# Fitting a minibinder to a Bacillales transporter

The target, a transporter from Bacillales or possibly one domain of it: MNENLRVPTATPVPTAAPPEIAPLSIGGQQGARGIRRCLFTNTYIWLNNGQQFWYFPTFVTRQRISGFRWGRLGWVYHSINPNQVWSFQCM

The starting binder, 87 residues long: STAELIQKIIELQIKFIKENGSLVPVDLEDEDDEEDEEEFFDDDNGEDKLVTGVVKIDGKWYRVTLTKEQVKELEKMQEEVQAEQAS

Computed backbone of the complex, before any changes:
């Protein structure tokens, strides 16, 4: 059960592209609450302004979410204002 | 090179937090304080307000405390590192 066969290195980094197909929204606004459970995980984010993108969060506070946004140049550092998050979903 | 940049930015985050804030090991399953989770209702004080957050380092969860100004400073440093990656 507690298998330590392959323990990740000190700090995992996103090296692979995220899924090409975005998940469907799960309904109403949930905000950023609980997004810390998605740390170091591909996370799809919907913002209040209608933007949506794959993201890889590495630091979550109530004032700021830090991590990497997937874009045309790959994973690029990007910070998010938690108050602007409409919803999120980890994969 | 891109993976190296990402790792550098994350390592900068860890170093900054260790030098300027506090890291307290936590287990999210053991310490789920739900009673005051509506603290998002007010941040209009404008004072030197502590910001708490969570990070995962080497498979372990830590609670982090920084001031609002320190979070902005860290963000700026990480953006500068991202911008300097020309190479």
């Amino acid at each position: 059960m507690n298998e330590n066969l392959r323990v990740p290195t000190a700090t995992p980094v996103p090296t692979a592209a995220p899924p090409e197909i975005a998940p469907l929204s799960i309904g109403g606004q949930q905000g950023a609450r609980g997004i810390r459970r998605c740390l170091f995980t591909n996370t799809y984010i919907w913002l209040n302004n209608g933007q949506q993108f794959w993201y890889f969060p590495t630091f979550v506070t109530r004032q700021r979410i830090s991590g990497f946004r997937w874009g045309r140049l790959g994973w690029v550092y990007h910070s998010i204002n938690p108050n602007q998050v409409w919803s999120f979903q980890c994969m | 090179s891109t993976a190296e940049l990402i790792q550098k930015i994350i390592e900068l985050q860890i170093k900054f937090i260790k030098e300027n804030g506090s890291l307290v090991p936590v287990d999210l399953e053991d310490e789920d304080d739900e009673e005051d989770e509506e603290e998002f209702f007010d941040d209009d004080n404008g004072e030197d307000k502590l910001v708490t957050g969570v990070v995962k380092i080497d498979g372990k969860w830590y609670r982090v405390t920084l001031t609002k100004e320190q979070v902005k400073e860290l963000e700026k440093m990480q953006e500068e590192v991202q911008a300097e990656q020309a190479s």

The site spans target strands carrying Thr58, Phe59, Phe68 and Tyr77, a short helix with Arg36 and Arg37, and loops that contribute Leu39, Phe40 and Arg64. The binder meets it with helices, strands and an acidic loop. All structures and outcomes here are computed predictions, and none has been checked by experiment.

Each round tests one or more substitutions in the parent, meaning the best design so far.

## Around target Thr58 and Phe59

Q: Is I10T+L66Q bad news for binding?

A: Yes, it is predicted to be far worse. In the parent, Ile10 in helix 1 rests on target Thr58 and Phe68, and Leu66 in strand 3 on target Phe59. The variant cannot be placed reliably. Polar groups probably suit these hydrophobic contacts poorly, though either substitution could be responsible.

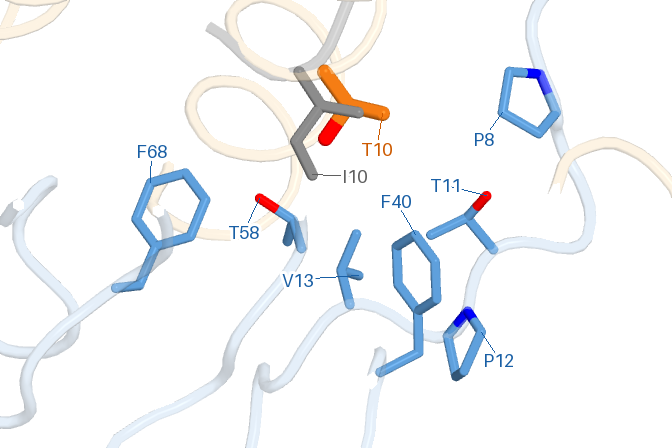
I10T near target Thr58 and Phe68, with the old side chain gray, the new one orange and target residues blue. Throughout, dashed lines are the polar contacts of just the one model drawn; the text follows the consensus of the predictions, so the two can differ.

Q: Which binds more tightly, Q13L+L28Y or the parent?

A: Neither; their predicted binding is about equal. In helix 1, Leu13 still touches target Phe59 but cannot make Gln13's hydrogen bonds to target Thr58. The loop's Tyr28 gives up Leu28's contact with target Arg36, and binder Ile17 leaves Phe59. These contacts seem dispensable in this combination. The parent stays.

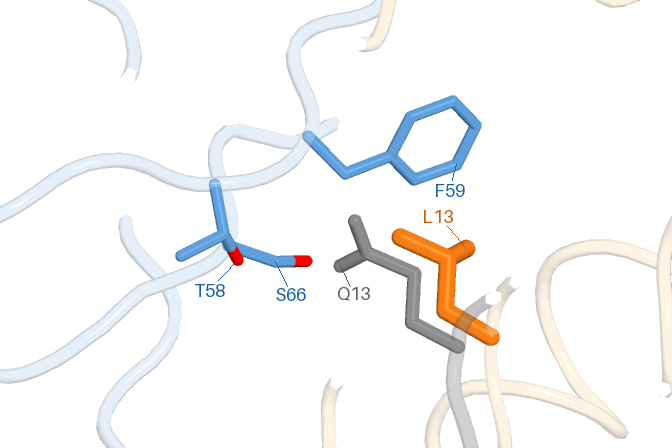
Q13L beside target Thr58, Phe59 and Ser66.

Q: Would V71K make the binder better?

A: Probably not; it looks unchanged in the model. Val71 in helix 3 has no lasting target contact, whereas the longer lysine reaches target Phe59. Meanwhile, binder Gln13 loses a hydrogen bond to target Thr58, and binder Glu75 stops packing against target Arg64. Gains and losses may cancel.

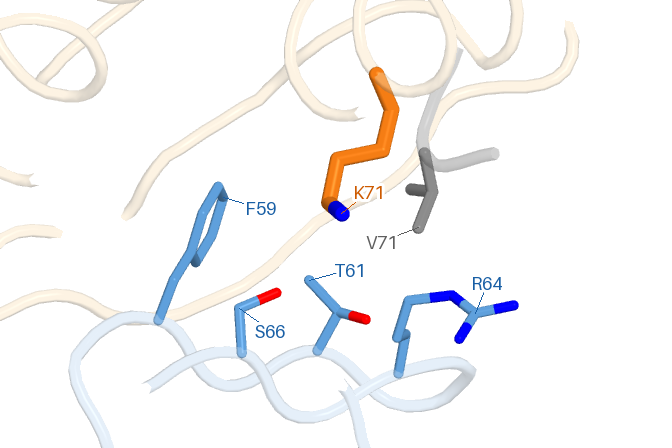
V71K near target Phe59, Thr61 and Arg64.

Q: What is the expected effect of V54I?

A: Essentially none. In strand 2, both valine and isoleucine lie against target Arg36 and Leu39 and form a backbone hydrogen bond with target Val60. Binder Ile10 picks up target Val13, but this conservative swap leaves the parent in place.

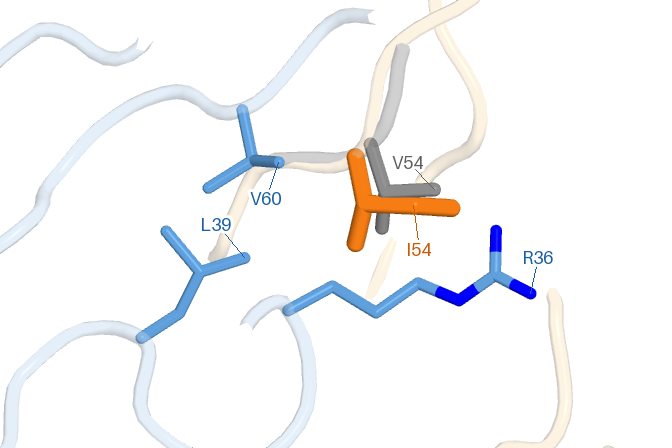
V54I with target Arg36, Leu39 and Val60.

Q: Does I17K+D58V hurt binding?

A: Yes, severely, by prediction. The parent's Ile17 in helix 1 sits against target Phe59, while its loop residue Asp58 only grazes target Pro8 and Ala10. No dependable pose emerges for the variant. A charge at a hydrophobic contact is a plausible cause, but the valine could also disturb the loop.

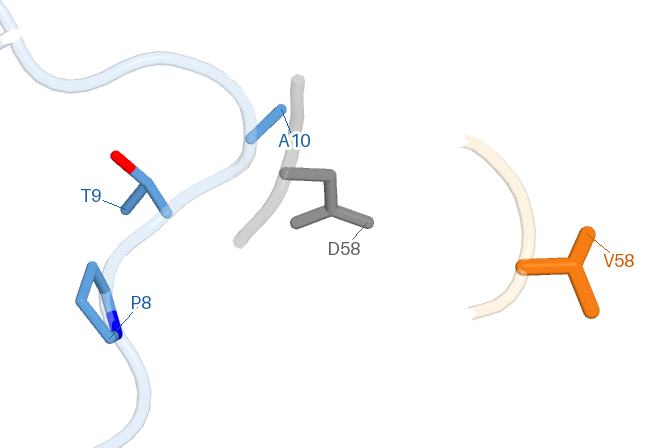
D58V, overlaid on the parent's pose, near target Pro8, Thr9 and Ala10.

Q: Between T2M+L66F and the parent, which binds more tightly?

A: The parent, by a wide predicted margin. Its Thr2, at the start of helix 1, just brushes target Trp75, and its Leu66 contacts target Phe59. The variant's placement is too uncertain to read new contacts. Both side chains grow, so crowding is possible, but this round cannot separate them.

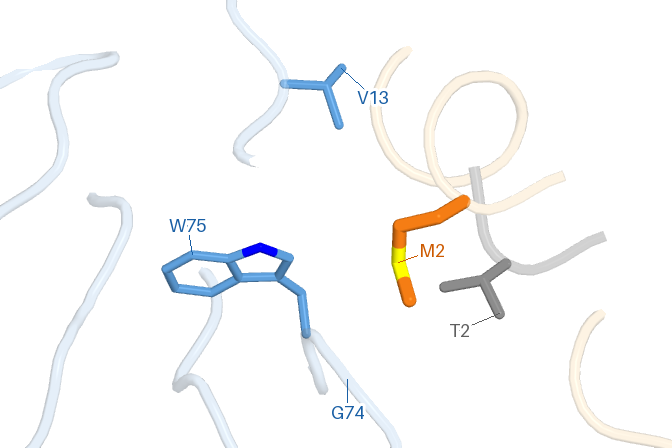
T2M near target Val13, Gly74 and Trp75.

## Helix 3 and strand 3

Q: Would E75Y improve the binder?

A: Probably not; it is predicted to be worse. Glu75 in helix 3 forms a salt bridge with target Arg64 and a hydrogen bond with target Ser79. Tyrosine still leans on Arg64 and bonds to target Ser66 instead, but has no charge for the bridge, which likely matters. Binder Gln13 also loses a bond to target Thr58, and binder Leu66 leaves target Phe59.

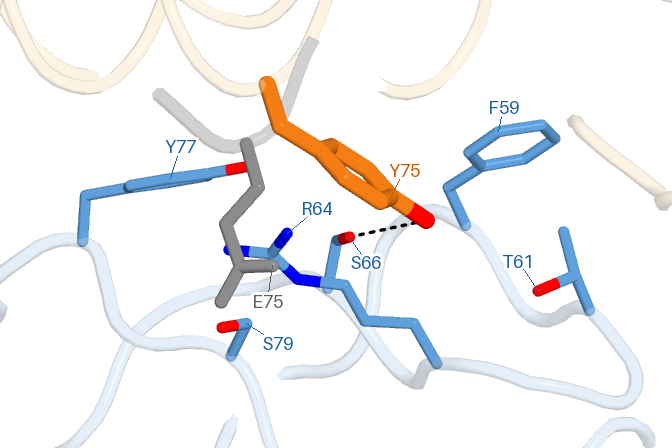
E75Y among target Arg64, Ser66, Tyr77 and Ser79.

Q: What should we expect from L66F alone?

A: Weaker predicted binding. Phenylalanine keeps leucine's contact with target Phe59, but binder Ile17 loses that ring and binder Ile10 loses target Phe68. The extra bulk may nudge helix 1 away. The drop is smaller than in the T2M+L66F round, so Met2 may have added to that one.

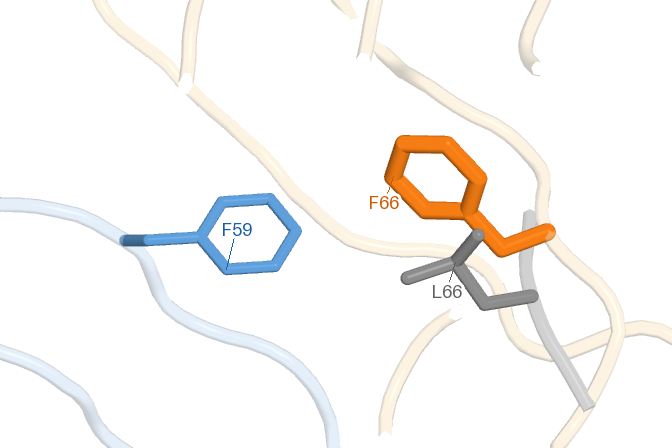
L66F next to target Phe59.

## Around target Arg36 and Thr58

Q: Is D32I bad news?

A: No, it is predicted to be neither good nor bad. Asp32 in the acidic loop forms a salt bridge with target Arg37, while isoleucine makes no persistent target contact. The bridge may be worth little, as is common for exposed charge pairs. The parent stays.

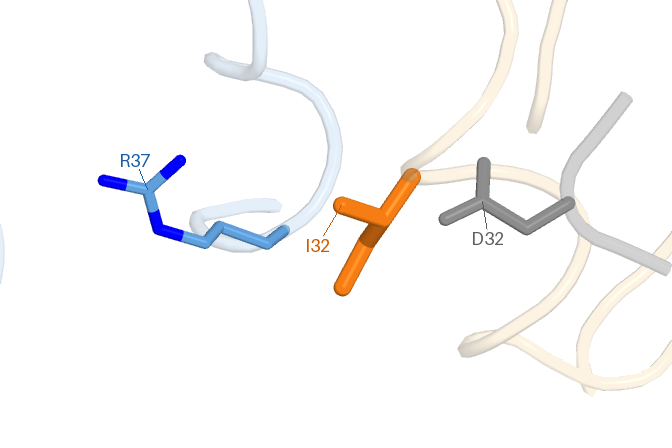
D32I near target Arg37, with the parent overlaid on the variant's pose.

Q: Which is the tighter binder, E31L or the parent?

A: E31L is predicted to be, and it becomes the parent. Glu31, in the same loop, has no stable target contact. Leu31 lies against target Arg36 and hydrogen-bonds to it through the binder's backbone, while binder Asp36 gains a salt bridge with target Arg33. Arginine's hydrocarbon stem offers a nonpolar surface, which may explain why leucine suits it.

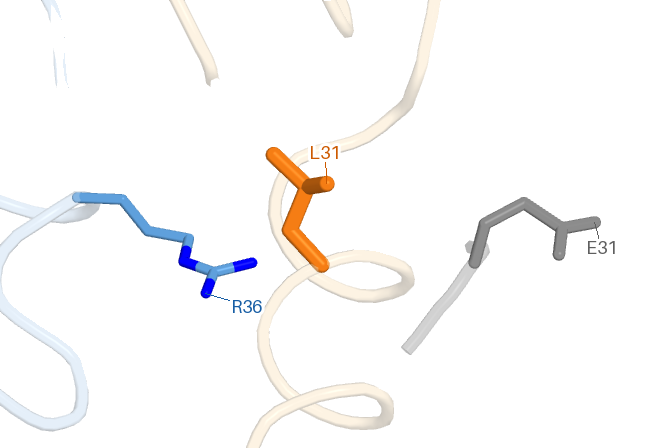
E31L beside target Arg36, with the earlier binder overlaid on the variant's pose.

Q: Would Q13H make a better binder?

A: Probably not; the prediction is far worse. Gln13 hydrogen-bonds to the backbone and side chain of target Thr58 and touches target Phe59. With histidine, no trustworthy pose is found. Leucine gave up those bonds without a net cost in Q13L+L28Y, so the likelier problem is fitting a rigid, polar ring here.

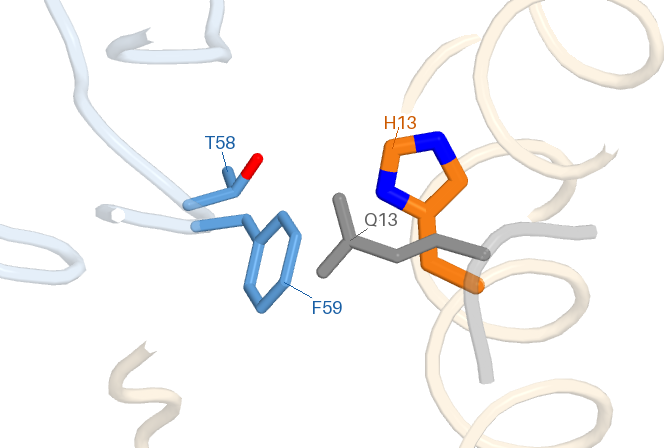
Q13H beside target Thr58 and Phe59.

## Strand 2 and its surroundings

Q: What is the expected effect of V54Y?

A: It is expected to enhance binding, and it is carried forward. Tyr54 retains valine's backbone bond to target Val60 and its contact with target Arg36, but drops target Leu39. Binder Glu35 also loses a backbone bond to target Arg62. The contacts alone do not explain the gain, though an aromatic face may suit arginine better than valine or isoleucine does.

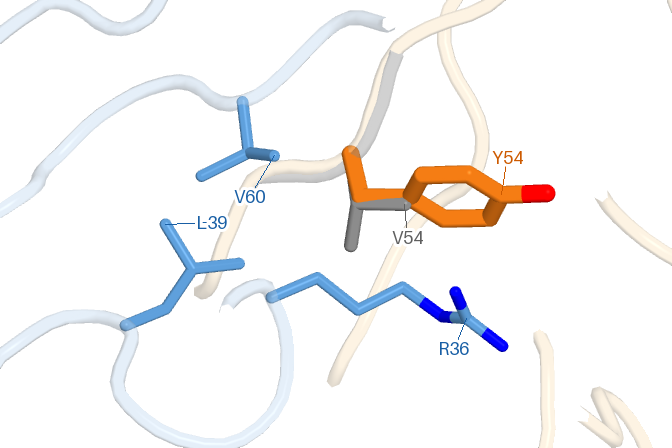
V54Y with target Arg36, Leu39 and Val60.

Q: Is K56L harmful to binding?

A: No, it is neutral in the model and is not kept. Lysine and leucine at this strand 2 position both rest on target Leu39 and Phe40, and the variant restores binder Leu66's contact with target Phe59. Lysine's carbon chain apparently serves as well as leucine.

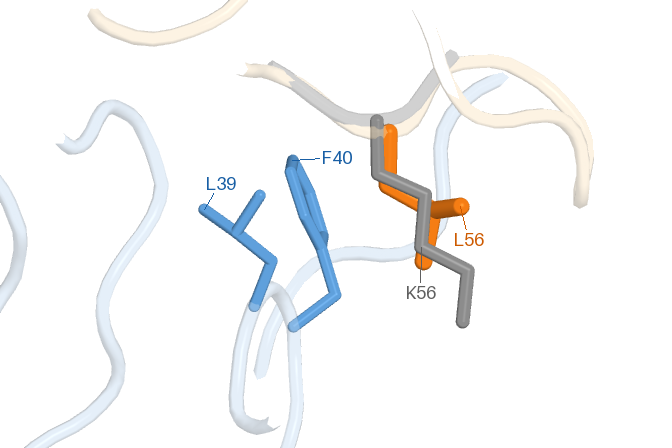
K56L against target Leu39 and Phe40.

Q: Compare V55T+E75D with the parent: which binds more tightly?

A: The variant, according to the prediction, so it becomes the parent. In strand 2, Thr55 trades valine's contact with target Phe59 for a hydrogen bond to the backbone of target Thr58. The shorter Asp75 keeps glutamate's interactions with target Arg64 and Ser79 and adds a hydrogen bond to target Tyr77. Binder Val51 and Leu66 gain contacts with target Gln63 and Phe59, respectively. Better polar pairing may explain the gain, but neither substitution is tested alone.

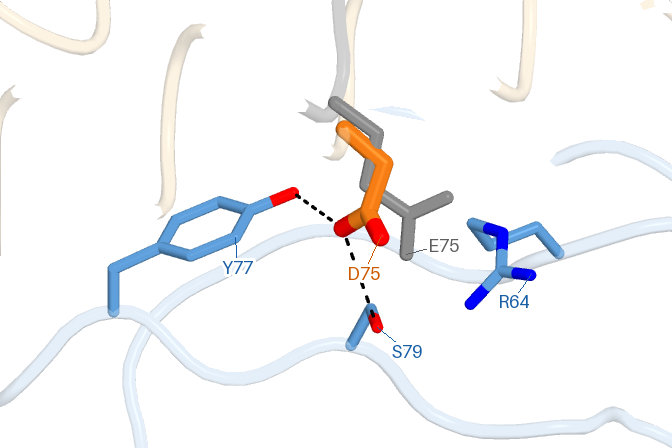
E75D with target Arg64, Tyr77 and Ser79.

## Along helices 1 and 3

Q: Would T2S+E79K improve the binder?

A: Probably not; predicted binding is about the same. Ser2 gives up threonine's faint contact with target Trp75. In helix 3, Lys79 touches target Tyr77 as glutamate does and adds a hydrogen bond to target Ser79. It also brings a positive charge near target Arg64, which may offset that bond.

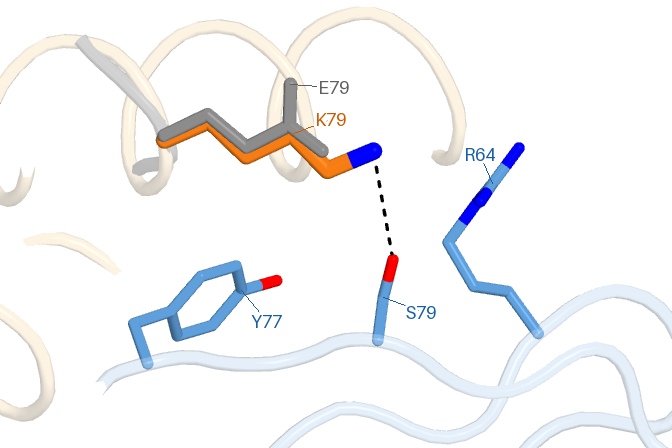
E79K near target Arg64, Tyr77 and Ser79.

Q: What is L5A expected to do?

A: Very little. Neither leucine nor alanine at this helix 1 position holds a contact with the target, which fits the neutral result. Binder Val51 slips off target Gln63 at no evident cost.

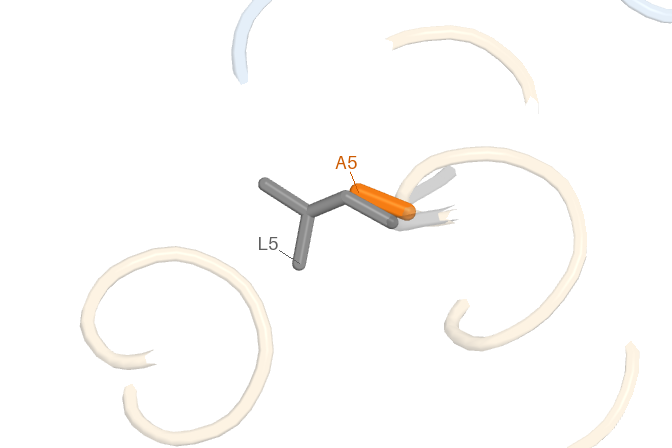
L5A, with no target residue close enough to draw.

Q: Is I6A+G53A bad news for binding?

A: Yes, it is predicted to weaken binding. Ile6 in helix 1 touches target Pro14 and Phe68, but alanine reaches only Phe68. In strand 2, Gly53 skims target residues 59 to 61, whereas Ala53 presses on Phe59. Binder Val64 and Leu66 lose that ring, and binder Val51 loses target Gln63. Thinner packing at position 6, crowding at 53, or both could be responsible.

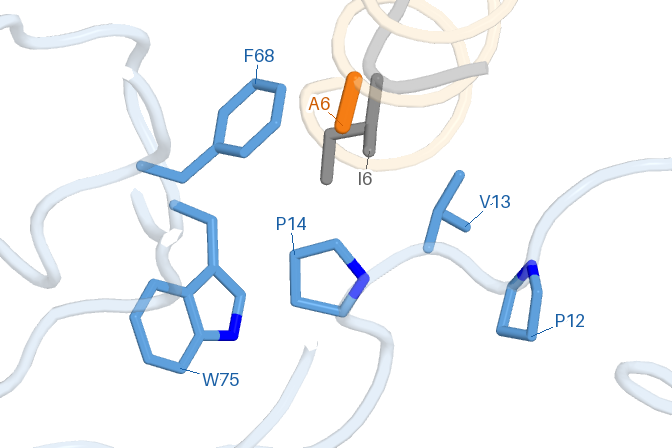
I6A near target Pro14, Phe68 and Trp75.

Q: Which binds more tightly, E79R or the parent?

A: Neither; they look equivalent in the model, so the parent stays. Arginine lies against target Tyr77 just as glutamate does, and binder Val51 again loses target Gln63. Together with the lysine variant, this suggests that charge matters little at binder position 79.

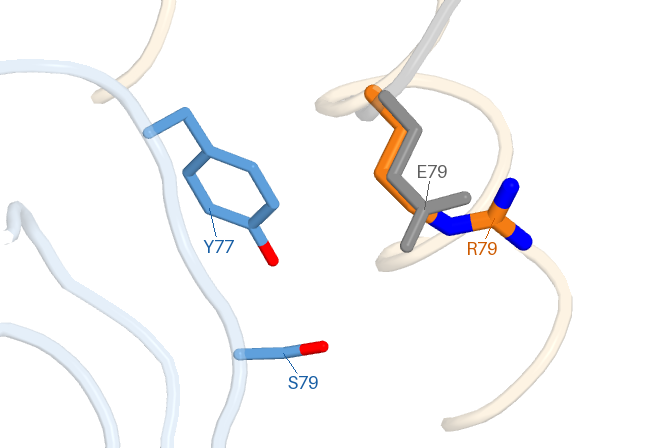
E79R beside target Tyr77 and Ser79.

## What this target wants

The best design carries E31L+V54Y+V55T+E75D. Its predicted binding is far better than the starting binder's, and its interface is modelled with confidence.

Final sequence: STAELIQKIIELQIKFIKENGSLVPVDLEDLDDEEDEEEFFDDDNGEDKLVTGYTKIDGKWYRVTLTKEQVKELDKMQEEVQAEQAS

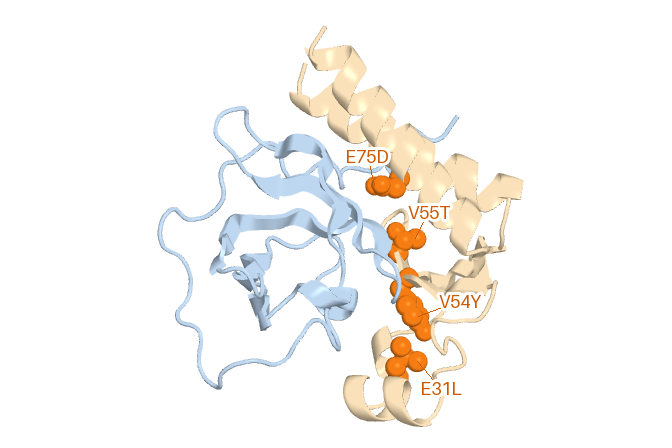
The whole final complex, with the target pale blue, the binder pale orange and side chains that differ from the start as orange spheres.

The predictions favor a snug, aliphatic surface around target Phe59 and Phe68, supplied by binder Ile6, Ile9, Ile10, Ile17, Val64, Leu66 and Leu74. Within it, binder Gln13 and Thr55 offer hydrogen bonds to target Thr58. Binder Gln78 and Gln82 bond to target Tyr77, though they were never varied.

At binder position 54, the predictions favor tyrosine against target Arg36, with its backbone paired to target Val60. They prefer leucine to glutamate at 31, although its contact with Arg36 does not persist in the final model. At 75 they favor an acid facing target Arg64, with aspartate coming out ahead when paired with Thr55. Binder positions 5, 32, 56 and 79 tolerate the substitutions tried.

The predictions argue against histidine at binder position 13, phenylalanine at 66 and tyrosine at 75. Less certainly, since these come from paired substitutions, they discourage polar or charged side chains at 10, 17 and 66, trimming Ile6, and enlarging Gly53.